Side-chain changes at the interface of an antibody Fv with UPF0235 protein JCR33_10640

The starting design was an antibody Fv whose heavy-chain (HC) and light-chain (LC) loops lay across a strand, loop and helix surface of JCR33_10640, a UPF0235 protein from Alphaproteobacteria. All structures and binding effects described here were computed, and none was measured.

Target sequence: MADANAFWRHVDDGLLLAVRVTPKASADRIEGPLSLDDGSVRLALKVRAVPDKGAANKAVEALIAKAFGVRKSDVAVTSGSTSRLKTVRIDGEPGALASRARTLVEP

Starting design: VH: EVQLVESGGGLIQPGGSLRLSCAASGLTIREVFMHWVRQAPGKGLEWVSVLSRKGRTFYADSVKGRFTISRNNSKNTLYLQMNSLRAEDTAIYYCARVKYEGFASWGQGTLVTVSS VL: DIQMTQSPSSVSASVGDRVTITCRASQGIILSLAWYQQKPGKAPQLLIYAASTLQSGVPPRFSGSGSGTDFTLTITSLQPEDFASYYCQQSYSYYTYTFGGGTKVEIK

The two are predicted to dock like this:
């Protein structure tokens, strides 16, 4: 089994998350780590928002902000803005954010 | 190399006020989260407060409402304003910075004694 | 409110000895545990974070293990500079960090 924590890593004063987003879902929710064919791990997310410019990204940012207990302004999609495979940066205290990321690995 | 130097400790009576300073070099205080951690004589470590990059503040319950963390970015200096001091606030006060998942940078500490 | 219980409170040991210090969390904290060394009159220094990851510059005779509630710091061959107090610390609770009570390692 791939390392379930591999969807996140430390960056300067924050975390960088690799996510995989399913838009037009029945709810906004975090599904947990997902292993991809290339051996990488992404955090699987579902959002109600349609896959139009900005709507899915705002929903992703809000969902991640709630899960990490930070403000929405501390969360930004930094790559993959038109892709279901996105990179999300969280600005925050690294130790506290890492602790939060580990709770998302639980079944 | 990061250096953190605390100052402003001393002897104060209960109910008094004191302001601690932490001068930093080798890092820019406005760019990182800065913490205060204290240690009562002969006792363990206790986290006190944090100031975020964006100016948000958080406090331990034991000091909430009495202590205020702040900074002066042009002087690269962190502060802890301590009001309504109590005997149980007697401690060495450290400023500290988390890197990754632990307090990797600490000052030498400054002693605050609250006694009649 | 996560309490950290550290044992023993002190240990007497000789240079070359293996020393083991334990830390128990009042609830599961996964890997969110750090260890610090503190010499008299000095600030603590980070040894280990994430239960087992050595901080840069820390000698390999220090190791950490455990997950969940039970954690161990091991010094495999005690050196003269290792006589100090050691503290564990959890970072699982967001901004409600707590430390263990400490273990003093003394020369026999």
């Amino acid at each position: 089994m791939a390392d379930a924590n591999a969807f996140w890593r430390h960056v300067d004063d924050g975390l960088l998350l690799a996510v995989r987003v399913t838009p037009k879902a029945s709810a906004d929710r975090i599904e947990g780590p997902l292993s991809l064919d290339d051996g990488s791990v992404r955090l699987a997310l579902k959002v109600r928002a349609v896959p139009d410019k900005g709507a899915a990204n705002k929903a992703v940012e809000a969902l991640i902000a709630k899960a990490f207990g930070v403000r929405k302004s501390d969360v930004a999609v930094t790559s993959g803005s038109t892709s279901r495979l996105k990179t999300v940066r969280i600005d925050g205290e690294p130790g506290a954010l890492a602790s939060r990321a580990r709770t998302l690995v639980e079944p | 190399e990061v250096q953190l130097v605390e100052s402003g400790g001393g002897l104060i009576q209960p109910g008094g006020s004191l302001r601690l300073s932490c001068a930093a070099s080798g890092l820019t205080i406005r760019e990182v989260f800065m913490h205060w951690v204290r240690q009562a004589p002969g006792k363990g470590l206790e986290w006190v407060s944090v100031l975020s990059r964006k100016g948000r503040t958080f406090y331990a319950d034991s000091v909430k409402g009495r202590f205020t963390i702040s900074r002066n970015n042009s002087k690269n200096t962190l502060y802890l304003q301590m009001n309504s001091l109590r005997a149980e606030d007697t401690a060495i006060y450290y400023c500290a910075r988390v890197k990754y998942e632990g307090f990797a940078s600490w000052g030498q500490g400054t002693l605050v004694t609250v006694s009649s | 409110d996560i309490q950290m219980t550290q044992s023993p409170s002190s240990v007497s040991a000789s240079v070359g000895d293996r020393v083991t210090i334990t830390c128990r969390a009042s609830q599961g904290i996964i890997l969110s545990l750090a260890w610090y060394q503190q010499k008299p009159g000095k600030a603590p220094q980070l040894l280990i974070y994430a239960a087992s990851t050595l901080q840069s510059g820390v000698p390999p005779r220090f190791s950490g293990s455990g997950s969940g509630t039970d954690f161990t710091l091991t010094i495999t061959s005690l050196q003269p500079e290792d006589f100090a107090s050691y503290y564990c610390q959890q970072s699982y609770s967001y901004y409600t960090y707590t430390f263990g009570g400490g273990t003093k390692v003394e020369i026999k």

Binder residues are marked HC or LC and numbered sequentially along each chain; unmarked residues belong to the target. The HC faced a largely acidic patch, where HC R97, HC R53 and HC K54 formed salt bridges with D13, D91 and D74, respectively. HC F33 rested on the G92–E93 loop, HC E101 reached between H10 and the helix beginning at P94, and the LC lay along that helix. Each variant was made from, and compared with, the best design so far, called the template.

HC E101L was predicted to weaken binding greatly. The CDR-H3 glutamate had hydrogen-bonded to H10, packed against H10, G95 and A98, and formed a salt bridge with R102. Leucine can pack but can make neither polar interaction, which probably explained why the variant had no reliable pose.

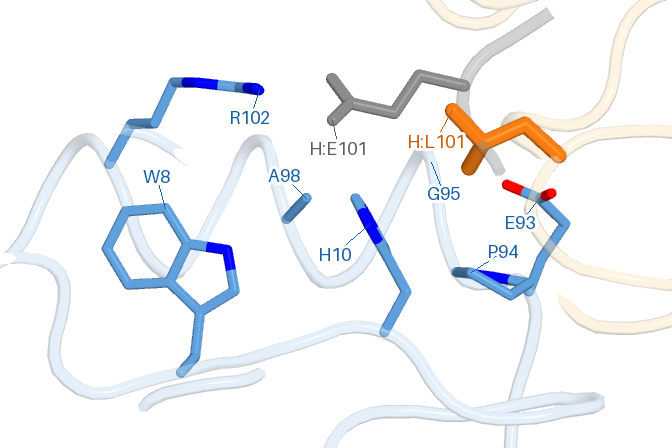
HC E101L near H10, G95, A98 and R102, with the old side chain gray, the new one orange and target residues blue. The close-ups each come from a single predicted structure, whose polar contacts are dashed; a bond that most other predictions lack is treated as absent in the text.

Combining HC E101Y, LC Y95R and LC Y97L also caused a large predicted weakening. Besides removing the glutamate, it replaced two CDR-L3 tyrosines: LC Y95 had packed on E93, and LC Y97 had hydrogen-bonded to it. No dependable pose emerged, and the three effects could not be separated.

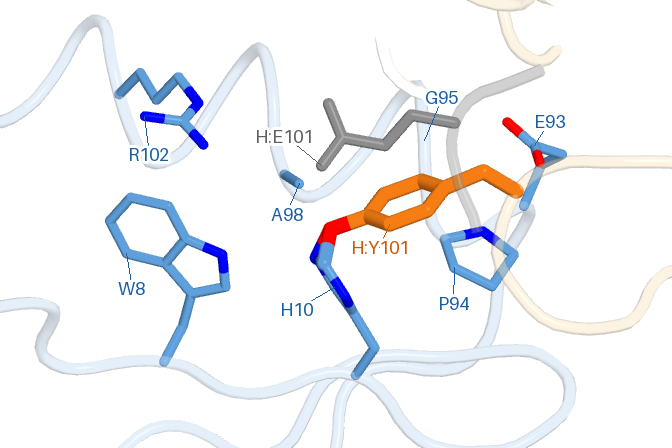
HC E101Y with H10, E93, G95 and R102.

HC E101Y alone was predicted to weaken binding sharply, again leaving the pose uncertain. Tyrosine can hydrogen-bond, but it is bulky and uncharged. With the leucine result, this suggested that the site between H10 and R102 preferred a carboxylate.

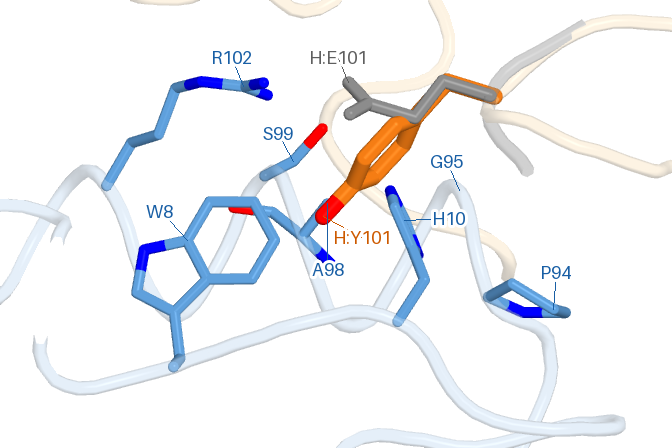
HC E101Y laid onto the template's pose, beside H10, A98 and R102.

LC L31A was predicted to weaken binding. This CDR-L1 leucine had only grazed R102, yet the alanine variant could not be placed with confidence. So faint a contact did not explain the loss; the leucine may have helped to shape its loop.

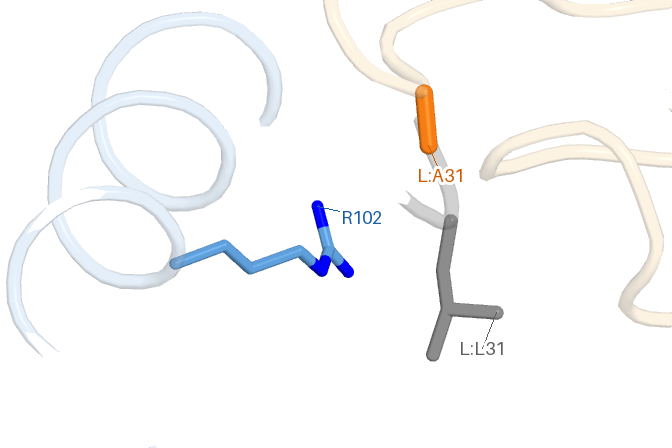
LC L31A beside R102.

A variant with HC F33Y, LC S32V and LC Y94R was expected to bind far more weakly and had no trustworthy pose. It added a hydroxyl to the ring resting on G92 and E93, removed the serine's hydrogen bond to S99, and put a charge where tyrosine had covered the nonpolar V70, A96 and L97. Any of these could have contributed.

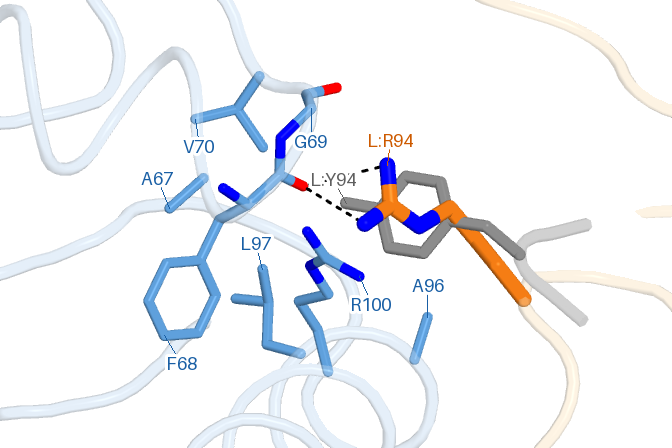
LC Y94R among V70, A96, L97 and R100.

With HC R56S, HC Y100R and LC I30R, predicted binding weakened greatly and no clear pose remained. The serine removed an arginine that had packed against R71 despite their like charges. HC Y100 had packed on H10 and shared a backbone hydrogen bond with G95, while LC I30 had lain against R102 and T103. An arginine next to R102 might have been repelled, although this was not tested alone.

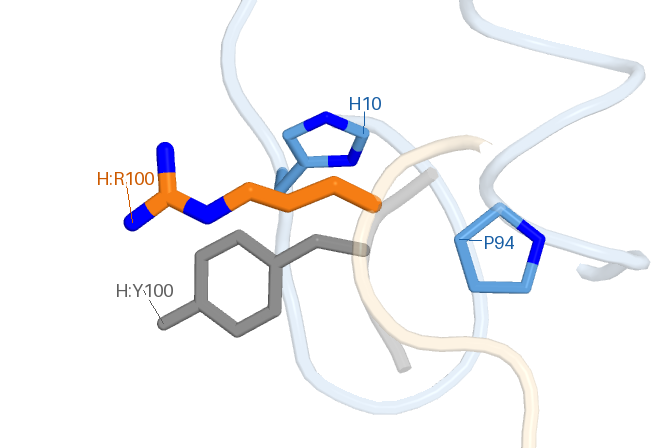
HC Y100R near H10 and P94.

HC V32Y, HC R53Y and HC Y100G together were predicted to weaken binding severely, without a settled pose. HC V32 and HC R53 had both packed on D13, and the arginine had also paired with D91. Two large rings thus arrived at an acidic patch as a salt bridge disappeared, while glycine removed the side chain touching H10. The cost could not be assigned to one change.

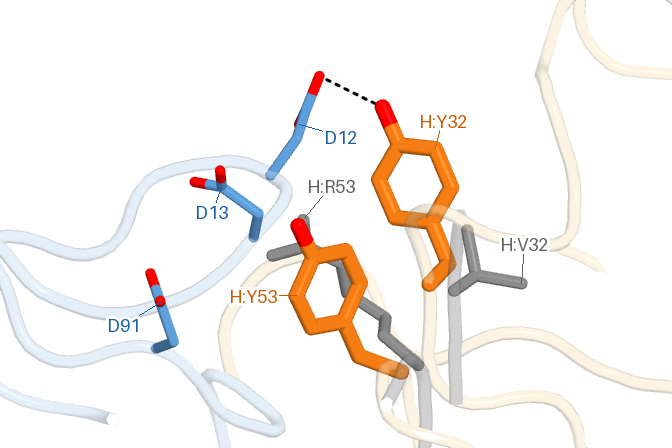
HC R53Y and HC V32Y facing D12, D13 and D91.

The combination of HC H35T, LC I30F and LC Y94E was likewise predicted to weaken binding by a wide margin. It shortened a residue that had scarcely reached E93, enlarged the one against R102 and T103, and placed an acid at the nonpolar V70, A96 and L97. Without a credible pose, their individual roles stayed unknown.

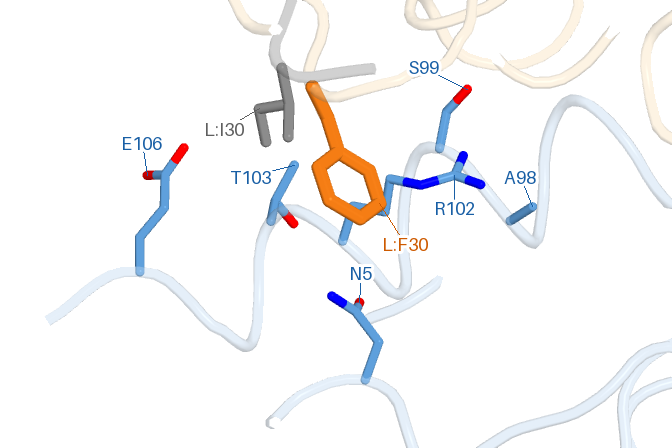
LC I30F laid onto the template's pose, near S99, R102 and T103.

HC H35K was predicted to strengthen binding. Where the CDR-H1 histidine had only brushed E93, the longer, positively charged lysine formed a salt bridge with it, the likely source of the gain. LC I30 also came to pack on S99. This variant became the template.

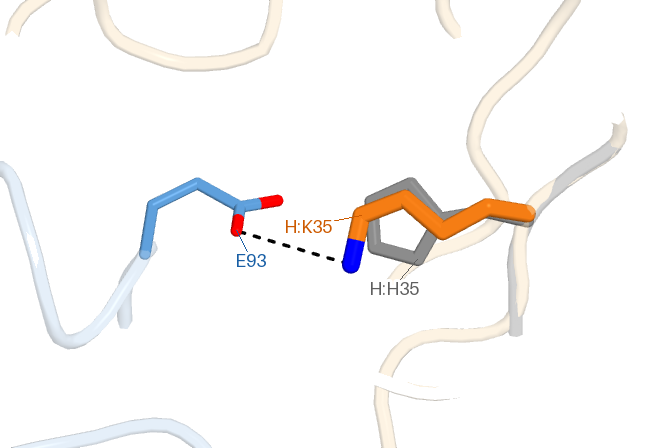
HC H35K and E93, with the old binder laid onto the new pose.

LC I30E was predicted to weaken binding, so isoleucine was retained. The glutamate exchanged packing on S99 for a hydrogen bond to it, and HC V32 gained contact with D12. These contacts did not account for the loss, though one hydrogen bond may have been poor compensation for stripping water from a carboxylate.

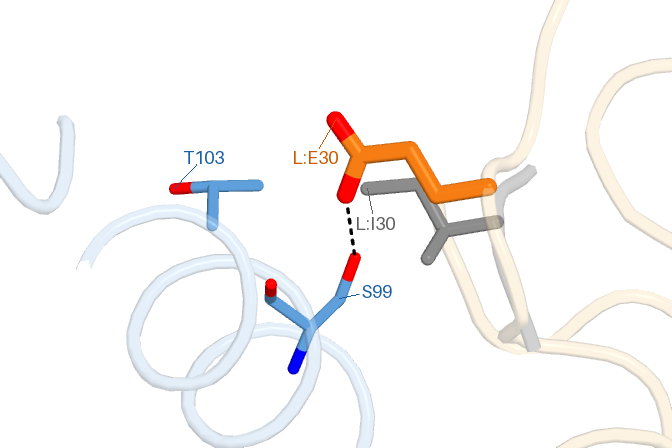
LC I30E beside S99 and T103.

For HC Y100N, HC E101Q and LC Y92F, a large weakening was predicted, and the pose was unresolved. The first change removed a ring from H10, and the third took the hydroxyl from a tyrosine that had packed on S99 and R100. Glutamine kept the glutamate's shape but could not form its salt bridge with R102. That fitted the earlier HC E101 results, although it was not isolated here.

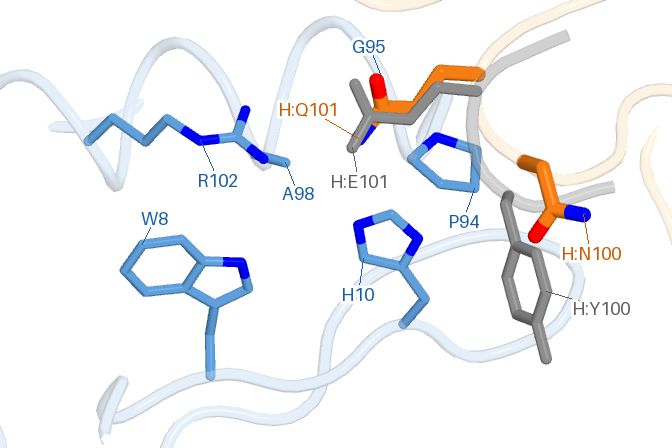
HC E101Q and HC Y100N near H10, G95 and R102.

HC S52W, HC Y100N and LC Y94L were together predicted to strengthen binding greatly. In CDR-H2, the serine had made no steady contact, whereas tryptophan packed on G92, where the lack of a side chain may have let it approach closely. Asparagine still packed on H10. LC Y94 had hydrogen-bonded to the F68 backbone and touched V70, A96, L97 and R100; leucine kept only the R100 contact. Elsewhere, HC K35 added a salt bridge with D13 and LC L31 packed on R102. No single change could be credited, but neither tyrosine was indispensable, and HC Y100N seemed less likely to have caused the preceding loss. All three changes entered the template.

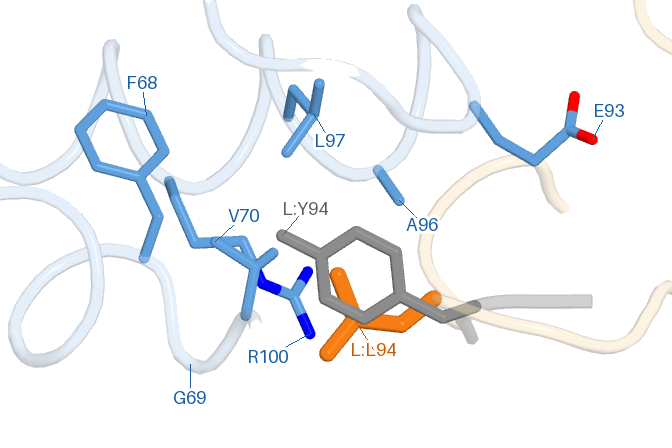
LC Y94L with F68, V70, A96, L97 and R100.

A further strengthening was predicted for HC V32I, HC W52R and LC S91G. Valine had hardly touched D13, whereas the larger isoleucine packed on D12. Arginine gave up the tryptophan's packing on G92 and made only glancing contact with D74, D91, G92 and E93, though its charge may have suited these acidic surroundings. Glycine preserved a backbone hydrogen bond with A96, which needed no side chain. HC F33 gained packing on D91 and HC K99 a salt bridge with D12, while HC R56 lost one with D74. The benefit belonged to the set, which was carried forward whole.

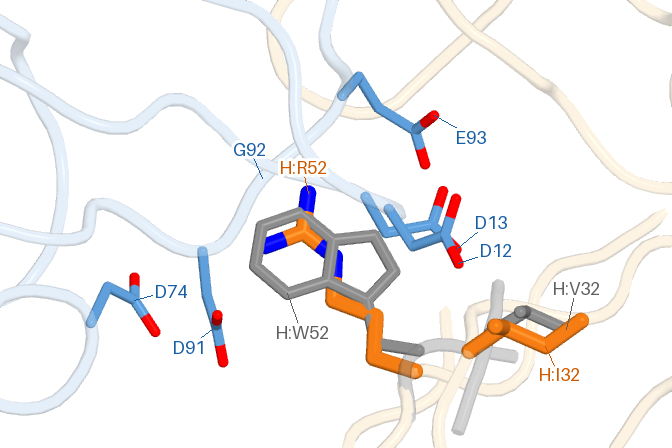
HC W52R and HC V32I with D12, D13, D74, D91, G92 and E93.

LC S32A, LC L94T and LC Y95N were jointly predicted to weaken binding. Alanine lost the serine's hydrogen bonds to S99 and the G95 backbone. Threonine gave up the leucine's packing on R100 and merely skimmed A96, while asparagine traded a faint contact with G69 for one with E93. LC Y92 also lost its packing and backbone hydrogen bond with R100. HC E101 gained contact with P94, but this apparently did not offset the LC's looser hold on the helix.

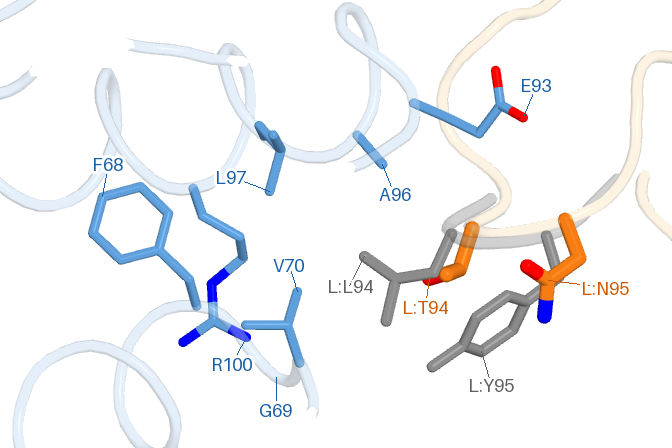
LC L94T and LC Y95N near G69, E93, A96 and R100.

HC F33K was predicted to weaken binding drastically, and no convincing pose was found. The phenylalanine had packed on D13, D91, G92 and E93, with its backbone hydrogen-bonded to D13. Although these neighbors were mostly acidic, the position seemed to need a broad, flat surface more than another positive charge.

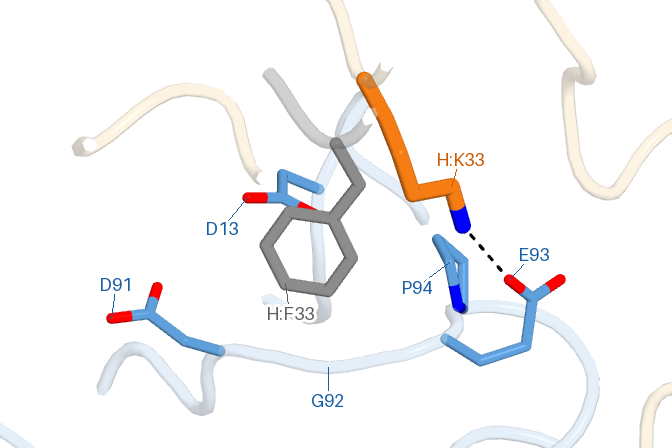
HC F33K among D13, D91, G92 and E93.

With HC F33Y, LC S32M and LC L94K, predicted binding was again much weaker and the pose doubtful. Tyrosine added a hydroxyl to a closely packed ring, methionine could not reproduce the serine's hydrogen bonds to G95 and S99, and lysine brought a like charge to the position facing R100. Both variants containing HC F33Y had also altered LC S32 and LC position 94, so the hydroxyl's own effect remained unknown.

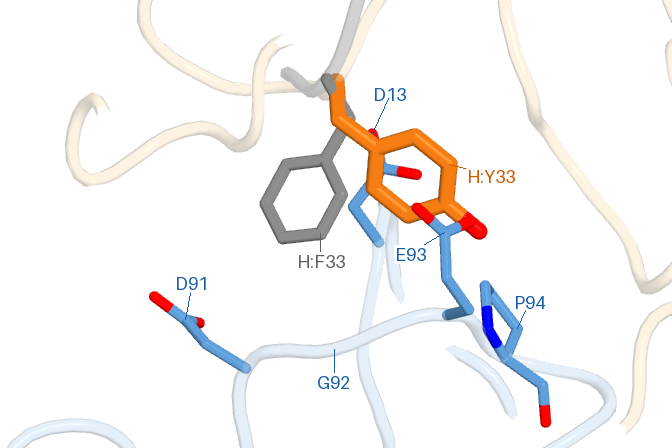
HC F33Y laid onto the template's pose, near D13, D91, G92 and E93.

The best design therefore differed from the start by HC V32I, HC H35K, HC S52R, HC Y100N, LC S91G and LC Y94L. It was predicted to bind far more strongly than the starting design, through a confidently modelled interface.

Final design: VH: EVQLVESGGGLIQPGGSLRLSCAASGLTIREIFMKWVRQAPGKGLEWVSVLRRKGRTFYADSVKGRFTISRNNSKNTLYLQMNSLRAEDTAIYYCARVKNEGFASWGQGTLVTVSS VL: DIQMTQSPSSVSASVGDRVTITCRASQGIILSLAWYQQKPGKAPQLLIYAASTLQSGVPPRFSGSGSGTDFTLTITSLQPEDFASYYCQQGYSLYTYTFGGGTKVEIK

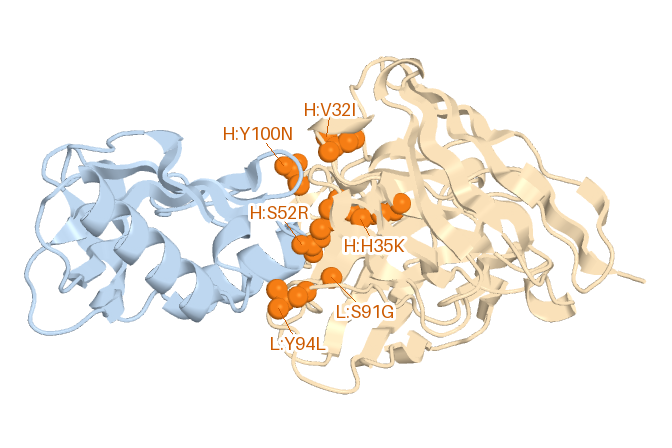
The whole final complex, with the target pale blue, the binder pale orange and side chains that differ from the start as orange spheres.

Overall, the predictions favored a binder that met the target's acidic patch with well-placed positive charges: HC K35 at D13 and E93, HC R97 and HC K99 at D12, and HC R53 and HC K54 at D91. Within that patch they favored nonpolar packing from HC F33 and HC I32, and between H10 and R102 they favored the carboxylate of HC E101. Along the helix, the preferred design hydrogen-bonded through the small LC S32 and the backbones of LC I29, LC G91 and LC Y92, with hydrophobic LC I30, LC L31 and LC L94 against S99, R102 and R100, respectively. LC Y97 added a hydrogen bond to E93.

The clearest changes to avoid, each predicted to weaken binding on its own, were leucine or tyrosine in place of HC E101, lysine in place of HC F33, alanine in place of LC L31 and glutamate in place of LC I30. Replacing LC S32 or placing a charge at LC position 94 was also disfavored, though only ever in combination with other changes.